# An antibody Fv against 7,8-dihydroneopterin aldolase

Target, 7,8-dihydroneopterin aldolase from Cyanophyceae: MDILHVKGIRGYGYTGYFDAEQSLGQWFEVDLTFWLDLSVAGKSDDLDDTLDYGQAATITQEIIKTSKFKMVERLADAIATAMLDLDPVDKVKVCLTKCQPPIPEFEGEIQLEIVRSRS

Starting Fv: VH: EVQLVQSGAEVKKPGASVKVSCKASGYNFKLHQISWVRQAPGQRLEWMGYIITIIDDTKYNEKFTGRVTITRDTSASTAYMELSSLRSEDTAVYYCARYGDTDNPLLPFILAYWGQGTLVTVSS VL: DIQMTQSPSSLSASVGDRVTITCRASQDIYNRLNWYQQKPGKAPKLLLYYASSLQSGVPSRFSGSGSGTDYTLTISSLQPEDFATYFCQQTFGNELTFGGGTKVEIK

Co-folded model of the target and the binder:
């Protein structure tokens, strides 16, 4: 299985447990890791034989921007579900970061990593 | 150009259900969310819910939870809203609307593109 | 839910008049407010978003202002095509709510 990364996808989103997070929003950052077979595109030199990673980034940004989930786990799962609908993706890892979590005196990040596969 | 074309007017009896369609064109249907909004005669607009088209996931206004179902058929580029257990106060024009494209990250939920509306009349 | 109160409910004006319409939210909505124009038998048309940002293709005579709970739509010089009903909409809460509308009529 070959691997393709799409890193640094930023979106301002409204997912969060607290009402203020869902109302005021915050920045999220997503890194995607795809497991797929790139051997066909590597031989054919045909754009139709590879992942449209521009579309992957656009879909991810739209889900972040327009979703109001309570849990970041649900947001990451929604992104993964959408990514698995893209050809020729077999498996995806979604790394979702809350860039400025609303935790008093905490200057770090909260990061969730999930892996999903076609069944 | 973005277009949303809705099904025609309907007349229903109390207790029945109605399903309104919204056929989209001029954009990639799967990539953009659809909201449903209604307007009773002389009344304000009421947001009913939306569908996250790509993952077939919905959020509903609590007023309508249990009676409204929003679905889509991506192969037909069509969204649907079904309202059950109809009452006379459900008489309204029902609109589908797509969210706008914006670079402003503080602007989810702007309804930039609207269908022409579907009048649903509920009478005994 | 966040309640939106619009005033006035209607007004009469002449071509060339300056028209001001207000919306009050039941709580701070942090400029998450849109304005729509609706003509009889037609779908609403987006005019302004984020309280003051003008939608593409909307004439510059439309402007928005306000913050906190109080927001204003202004039409600087009313044109014949501007006779319509205007609605505000908040997008801060989980339930998107609209104002009751302001009908602008020809005098």
């Amino acid at each position: 299985m070959d691997i393709l990364h799409v890193k640094g996808i930023r979106g301002y989103g409204y997912t969060g447990y607290f009402d203020a997070e869902q109302s005021l929003g915050q920045w999220f950052e997503v890194d995607l890791t795809f497991w797929l077979d790139l051997s066909v595109a590597g031989k054919s030199d045909d754009l139709d034989d590879t992942l449209d990673y521009g579309q992957a980034a656009t879909i991810t940004q739209e889900i972040i921007k327009t979703s109001k989930f309570k849990m970041v786990e649900r947001l990451a799962d929604a992104i993964a579900t959408a990514m698995l609908d893209l050809d020729p993706v077999d498996k995806v890892k979604v790394c979702l970061t809350k860039c400025q979590p609303p935790i008093p005196e905490f200057e770090g990040e909260i990061q969730l990593e999930i892996v999903r596969s076609r069944s | 150009e973005v277009q949303l074309v809705q099904s025609g007017a309907e007349v229903k009896k109390p207790g029945a259900s109605v399903k309104v369609s919204c056929k989209a064109s001029g954009y990639n249907f799967k990539l953009h969310q659809i909201s449903w909004v209604r307007q009773a005669p002389g009344q304000r607009l009421e947001w009913m819910g939306y569908i996250i088209t790509i993952i077939d996931d919905t959020k509903y206004n609590e007023k309508f939870t249990g009676r409204v179902t929003i679905t889509r058929d991506t192969s037909a580029s069509t969204a649907y809203m079904e309202l059950s257990s109809l009452r006379s106060e459900d008489t309204a024009v029902y609109y589908c609307a797509r969210y706008g494209d914006t670079d402003n990250p503080l602007l989810p939920f702007i309804l930039a593109y609207w269908g022409q509306g579907t009048l649903v009349t509920v009478s005994s | 839910d966040i309640q939106m109160t619009q005033s006035p409910s209607s007004l009469s004006a002449s071509v060339g008049d300056r028209v001001t319409i207000t919306c009050r939210a039941s709580q701070d909505i942090y400029n998450r407010l849109n304005w729509y124009q609706q003509k009889p038998g037609k779908a609403p048309k987006l005019l302004l978003y984020y309280a003051s940002s003008l939608q593409s293709g909307v004439p510059s005579r439309f402007s928005g202002s306000g913050s906190g709970t109080d927001y204003t739509l202004t039409i600087s010089s009313l044109q014949p095509e501007d006779f319509a009903t205007y609605f505000c909409q908040q997008t801060f809460g989980n339930e998107l709510t609209f104002g009751g509308g302001t009908k602008v009529e020809i005098k």

Residues are numbered sequentially along each chain; binder residues carry a VH or VL prefix, and all others belong to the target. Nothing was measured: the structures were predicted, and each outcome came from comparing computed interfaces.

The site combined a helical surface, including I59, I63, T66 and R74, with loop residues K68 and F69 and a patch spanning Y12, Y14 and Q22 to L24. CDR-H1 and CDR-H2 faced the helical surface, CDR-H3 reached from T66 to the two tyrosines, and VL covered Q22 to L24 and K68. The starting Fv served as the first running best.

## Contacts around T66, K68 and the target tyrosines

The first design combined VH L31K, VH L106F and VH F109Y and was predicted to bind worse than the start. VH L31 had rested on I59, VH L106 on Y12, and VH F109 on T66 and K68. A charge beside nonpolar I59 may have been unfavorable, but the variant could not be placed reliably.

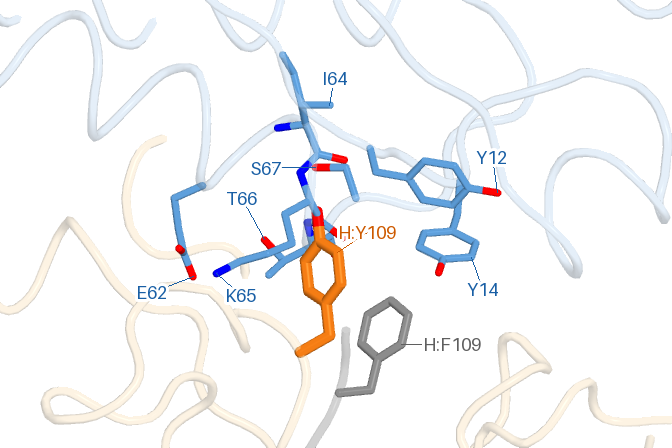
VH F109Y is overlaid on the earlier pose near Y14, K65 and T66, with the old side chain gray, the new one orange and target residues blue. Throughout, dashed lines are the polar contacts of just the one model drawn; the text goes by what most predictions agree on, which may be fewer bonds.

With VH Y99T, VH L107I and VL F92L, the Fv ranked lower. The two VH positions had made little contact, whereas VL F92 had lain against S23 and L24. Loss of that ring was a possible cause, although the new contacts were uncertain.

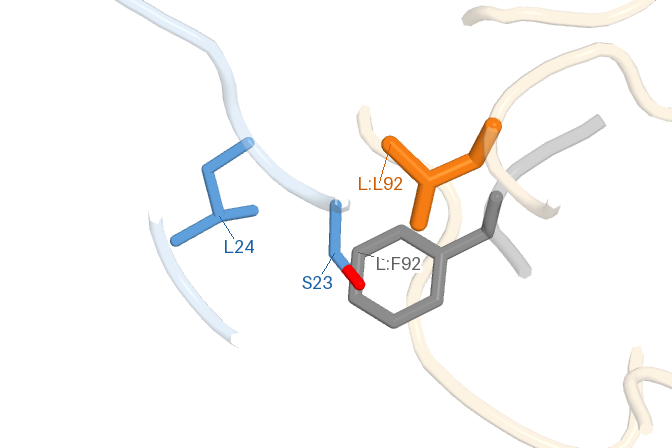
VL F92L is shown with target S23 and L24.

VH L31V, VL R32I and VL F92R together underperformed in silico. They shortened the side chain on I59, removed a charge that had grazed Y14, S23 and L24, and replaced a packing ring with a charge. No dependable pose separated these effects.

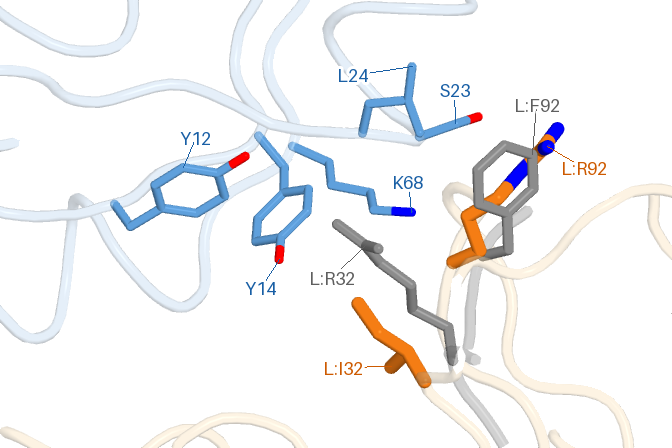
VL F92R and VL R32I are overlaid on the earlier pose near target Y14, S23, L24 and K68.

A design carrying VH Q33Y, VH I52V and VH D57N ranked lower. VH Q33 had hydrogen-bonded to T66, VH I52 had contacted F69, and VH D57 had formed a salt bridge with R74. Neutral asparagine could not keep that charge pair, but the unresolved pose left its share of the loss unknown.

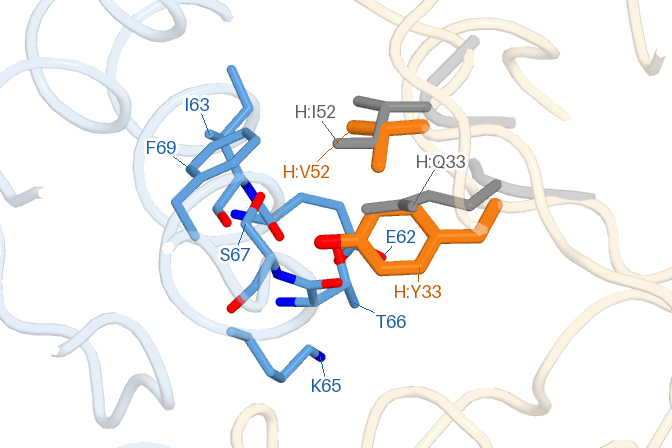
VH Q33Y and VH I52V are overlaid on the earlier pose near target T66, S67 and F69.

The combination of VH Y99F, VH F109M and VL Y30L was predicted to bind worse. VH Y99 had lacked a steady contact, but the other mutations removed rings from T66 and K68 and from L24. Poorer packing was plausible, though the model offered no reliable geometry.

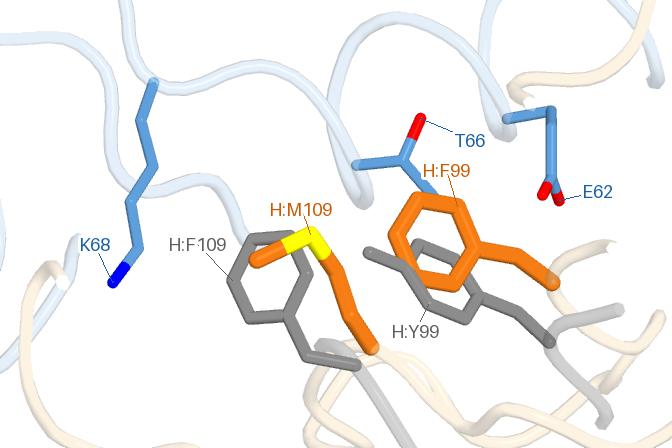
VH F109M and VH Y99F appear with target E62, T66 and K68.

## The helical surface and the Q22 to L24 patch

Pairing VH L31F with VL T91S left the ranking about unchanged, and the start was retained. The leucine had touched I59, while the threonine had only brushed K68. Where the larger ring settled remained unclear.

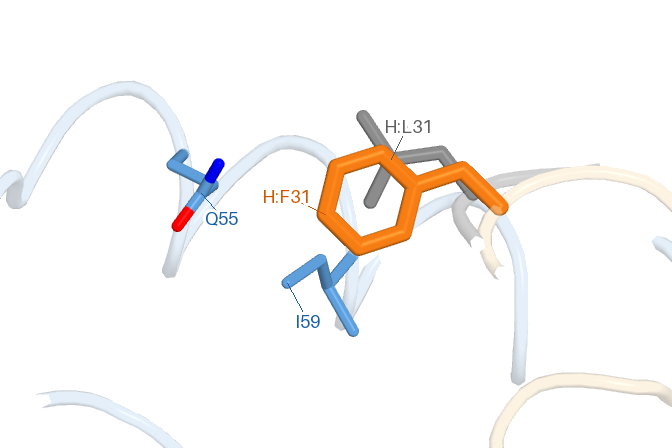
VH L31F is shown with target Q55 and I59.

VL Y30S, VL F92Y and VL G93S jointly ranked lower. VL Y30 had covered L24, and the other two residues had made backbone hydrogen bonds to K68. Without a trustworthy pose, lost packing or reduced loop flexibility could only be inferred.

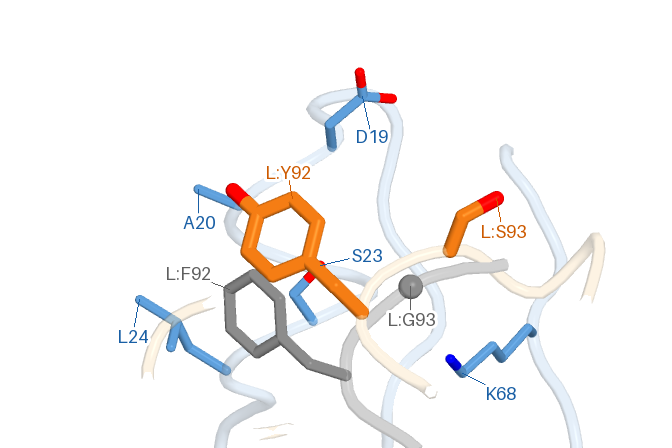
VL F92Y and VL G93S appear with target S23, L24 and K68.

The design with VH F109W and VL N94R underperformed in silico. It enlarged the ring at T66 and K68 and replaced an amide hydrogen-bonded to Q22 with a long cation. Its placement was too uncertain to implicate either mutation.

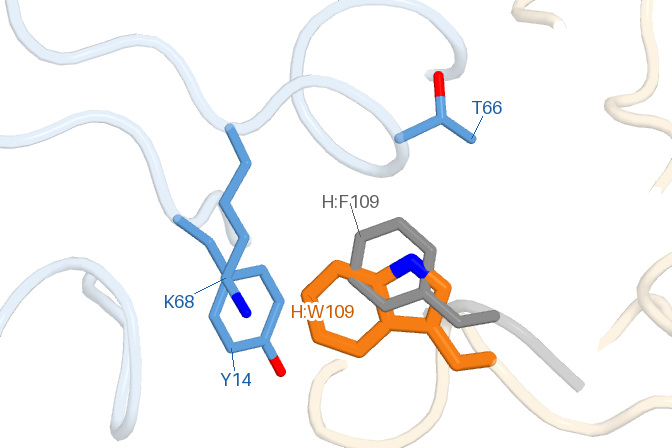
VH F109W is shown with target Y14, T66 and K68.

After VH L31Q, VH I55H and VL N94K, the Fv was predicted to bind worse. VH I55 had nestled against A78, T81 and A82. More polar side chains there and at I59, or disruption of the Q22 hydrogen bond, may have contributed; the new contacts were not established.

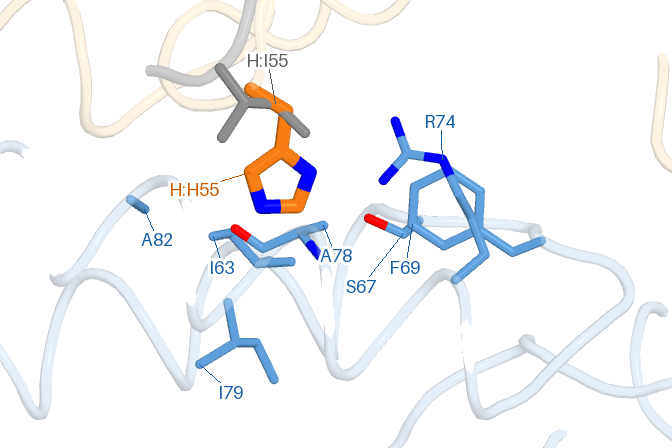
VH I55H is overlaid on the earlier pose near target I63, F69, A78 and A82.

VH D57E, VH T102V and VH P105M produced a design that ranked lower. These mutations lengthened the acid paired with R74, removed a hydroxyl near K65, and replaced the proline lying on Y12 and W27. A less rigid CDR-H3 was one possible reason, with no firm pose to support it.

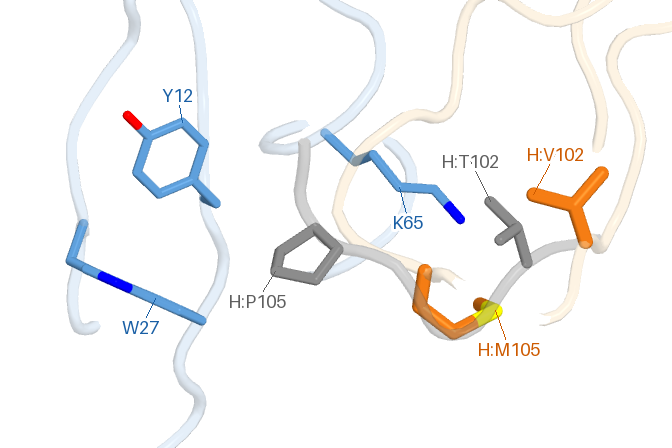
VH P105M and VH T102V are overlaid on the earlier pose near target Y12, W27 and K65.

Combining VL Y30I, VL R32Y and VL G93D gave an Fv that underperformed in silico. The set reshaped the surface facing L24 and put an acid at the glycine whose backbone had bonded to K68. The resulting arrangement was poorly defined.

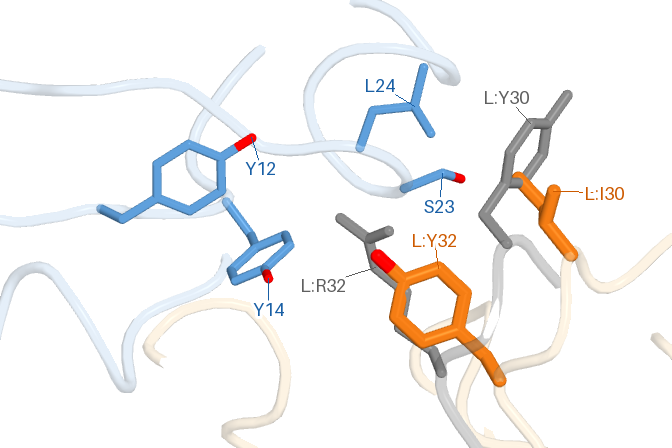
VL R32Y and VL Y30I appear with target Y12, Y14, S23 and L24.

## Heavy-chain contacts with F69 and D85

VH I52T alone ranked lower than the start. The smaller, polar threonine might have given up isoleucine's contact with F69 at a cost in this background, but no reliable pose confirmed that.

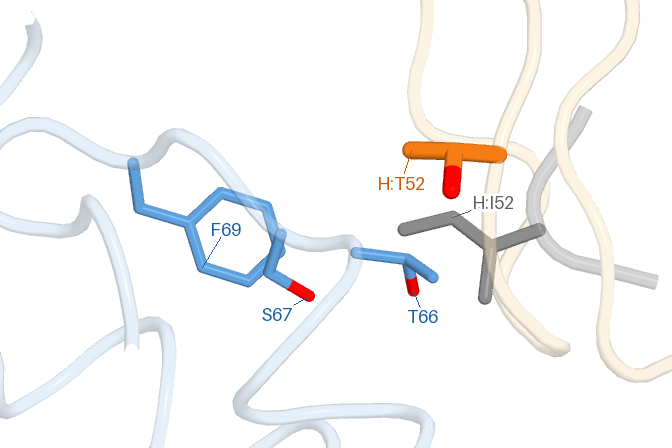
VH I52T is shown with target T66, S67 and F69.

The single mutant VH K30T was predicted to bind worse. Its contacts were undetermined, but a short, neutral side chain could not reproduce the lysine's salt bridge to D85, a likely explanation.

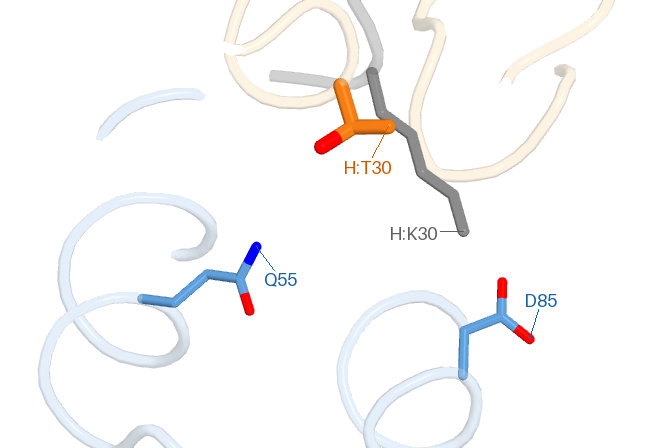
VH K30T is shown with target Q55 and D85.

## The loops facing T58 to F69

VH Q33N, VH F109W and VL R32K together outperformed the start in silico, and this design became the running best. VH N33 hydrogen-bonded to the backbone of T66, VH W109 kept the packing on T66 and K68, and VL K32 only grazed Y14 and S23. Elsewhere, VH I55 gained contact with I63, VH L31 loosened from I59, and VH L106 lost its Y12 packing and its backbone hydrogen bond to Y14.

The shorter amide and larger ring may have fitted together around T66. No mutation was isolated, however, and the same tryptophan had been part of a lower-ranking design with VL N94R.

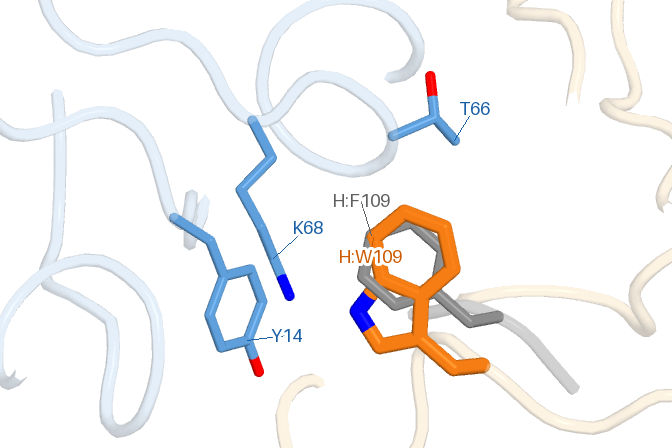
VH F109W appears with target Y14, T66 and K68.

Adding VH L31F gave a design that ranked far higher, and the mutation was carried forward. The leucine had only skimmed I59 and E62, whereas phenylalanine packed against T58 and E62. Its broad ring probably filled a gap along the helix, where even these polar residues offered carbon surface. The earlier neutral result with VL T91S suggested that the benefit depended on the accompanying residues.

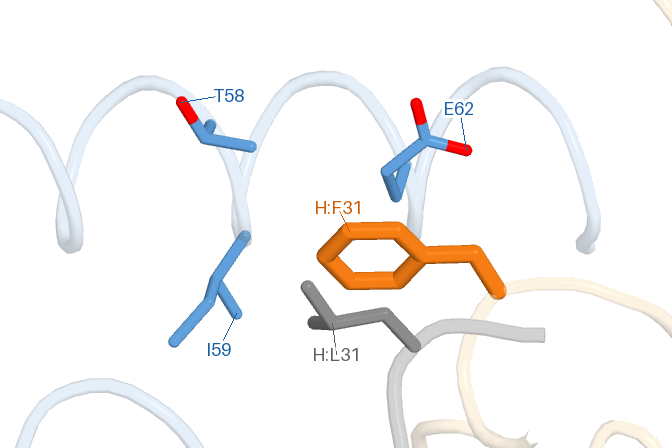
VH L31F is shown with target T58, I59 and E62.

On that background, the design with VH I52T and VH D56N was predicted to bind better and became the running best. VH I52 had contacted T66, S67 and F69, while the threonine kept only T66. Neither VH D56 nor VH N56 made a steady contact, so the contacts did not explain the gain. Since VH I52T alone had lowered the start's ranking, either the removal of the acid or the intervening mutations presumably mattered.

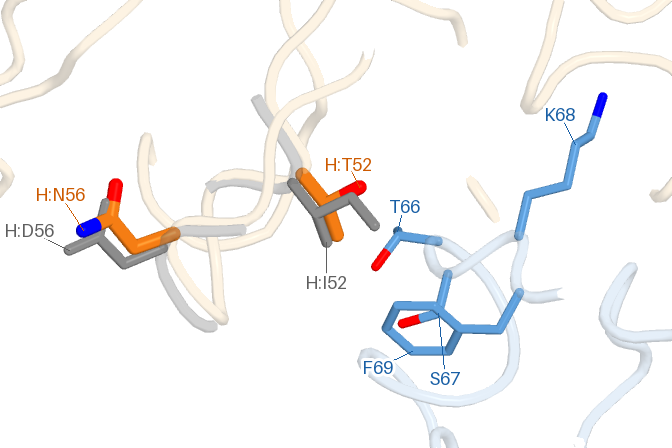
VH I52T and VH D56N appear with target T66, S67, K68 and F69.

VH I110T ranked about level with the running best and was not retained. Neither side chain engaged the target consistently, which fitted the lack of change.

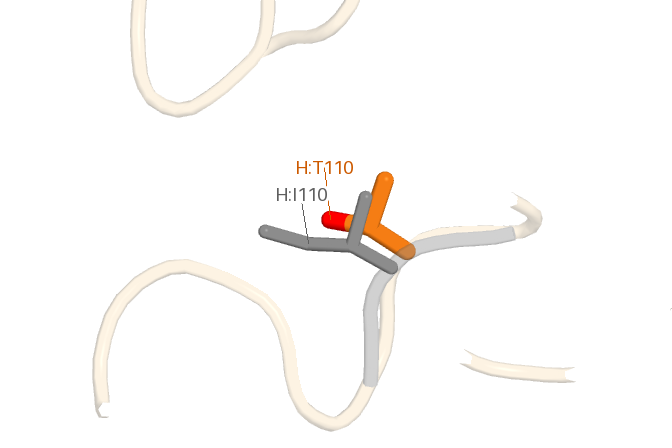
VH I110T is shown, with no target residue close enough to be drawn.

## The whole interface

The overall best design carried VH L31F, VH Q33N, VH I52T, VH D56N, VH F109W and VL R32K. It ranked far higher than the start, and its interface was predicted with confidence.

Final Fv: VH: EVQLVQSGAEVKKPGASVKVSCKASGYNFKFHNISWVRQAPGQRLEWMGYITTIINDTKYNEKFTGRVTITRDTSASTAYMELSSLRSEDTAVYYCARYGDTDNPLLPWILAYWGQGTLVTVSS VL: DIQMTQSPSSLSASVGDRVTITCRASQDIYNKLNWYQQKPGKAPKLLLYYASSLQSGVPSRFSGSGSGTDYTLTISSLQPEDFATYFCQQTFGNELTFGGGTKVEIK

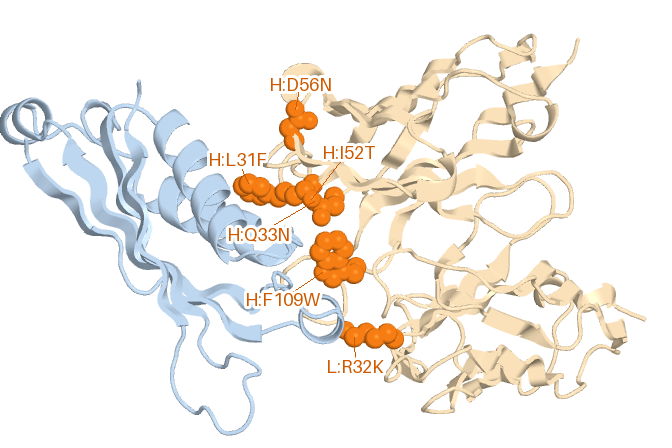
The final complex is shown with the target pale blue, the binder pale orange and side chains that differ from the start as orange spheres.

The predictions favored aromatic rings at VH 31, against T58 and E62, and at VH 109, against Y14, T66 and K68, with compact polar residues at VH 33 and VH 52 meeting T66. Nonpolar VH I54 and VH I55 covered I59, I63, F69 and A78, while VH P105 and VH P108 lay on the target tyrosines and aromatic VL F92 on S23.

Polar contacts completed the modelled interface. Acidic VH D57 paired with R74, VH T102 hydrogen-bonded to E62 and VL N94 to Q22, and VH K59 and VL K32 reached the backbones of K68 and S23, respectively.

The predictions disfavored threonine in place of VH K30, at least in the starting Fv. Less certainly, because these changes came only in combinations, they argued against losing the rings at VH 109, VL 30 or VL 92, placing polar residues at VH 31 or VH 55, replacing VH D57 or VL G93, and putting long cations at VL 94.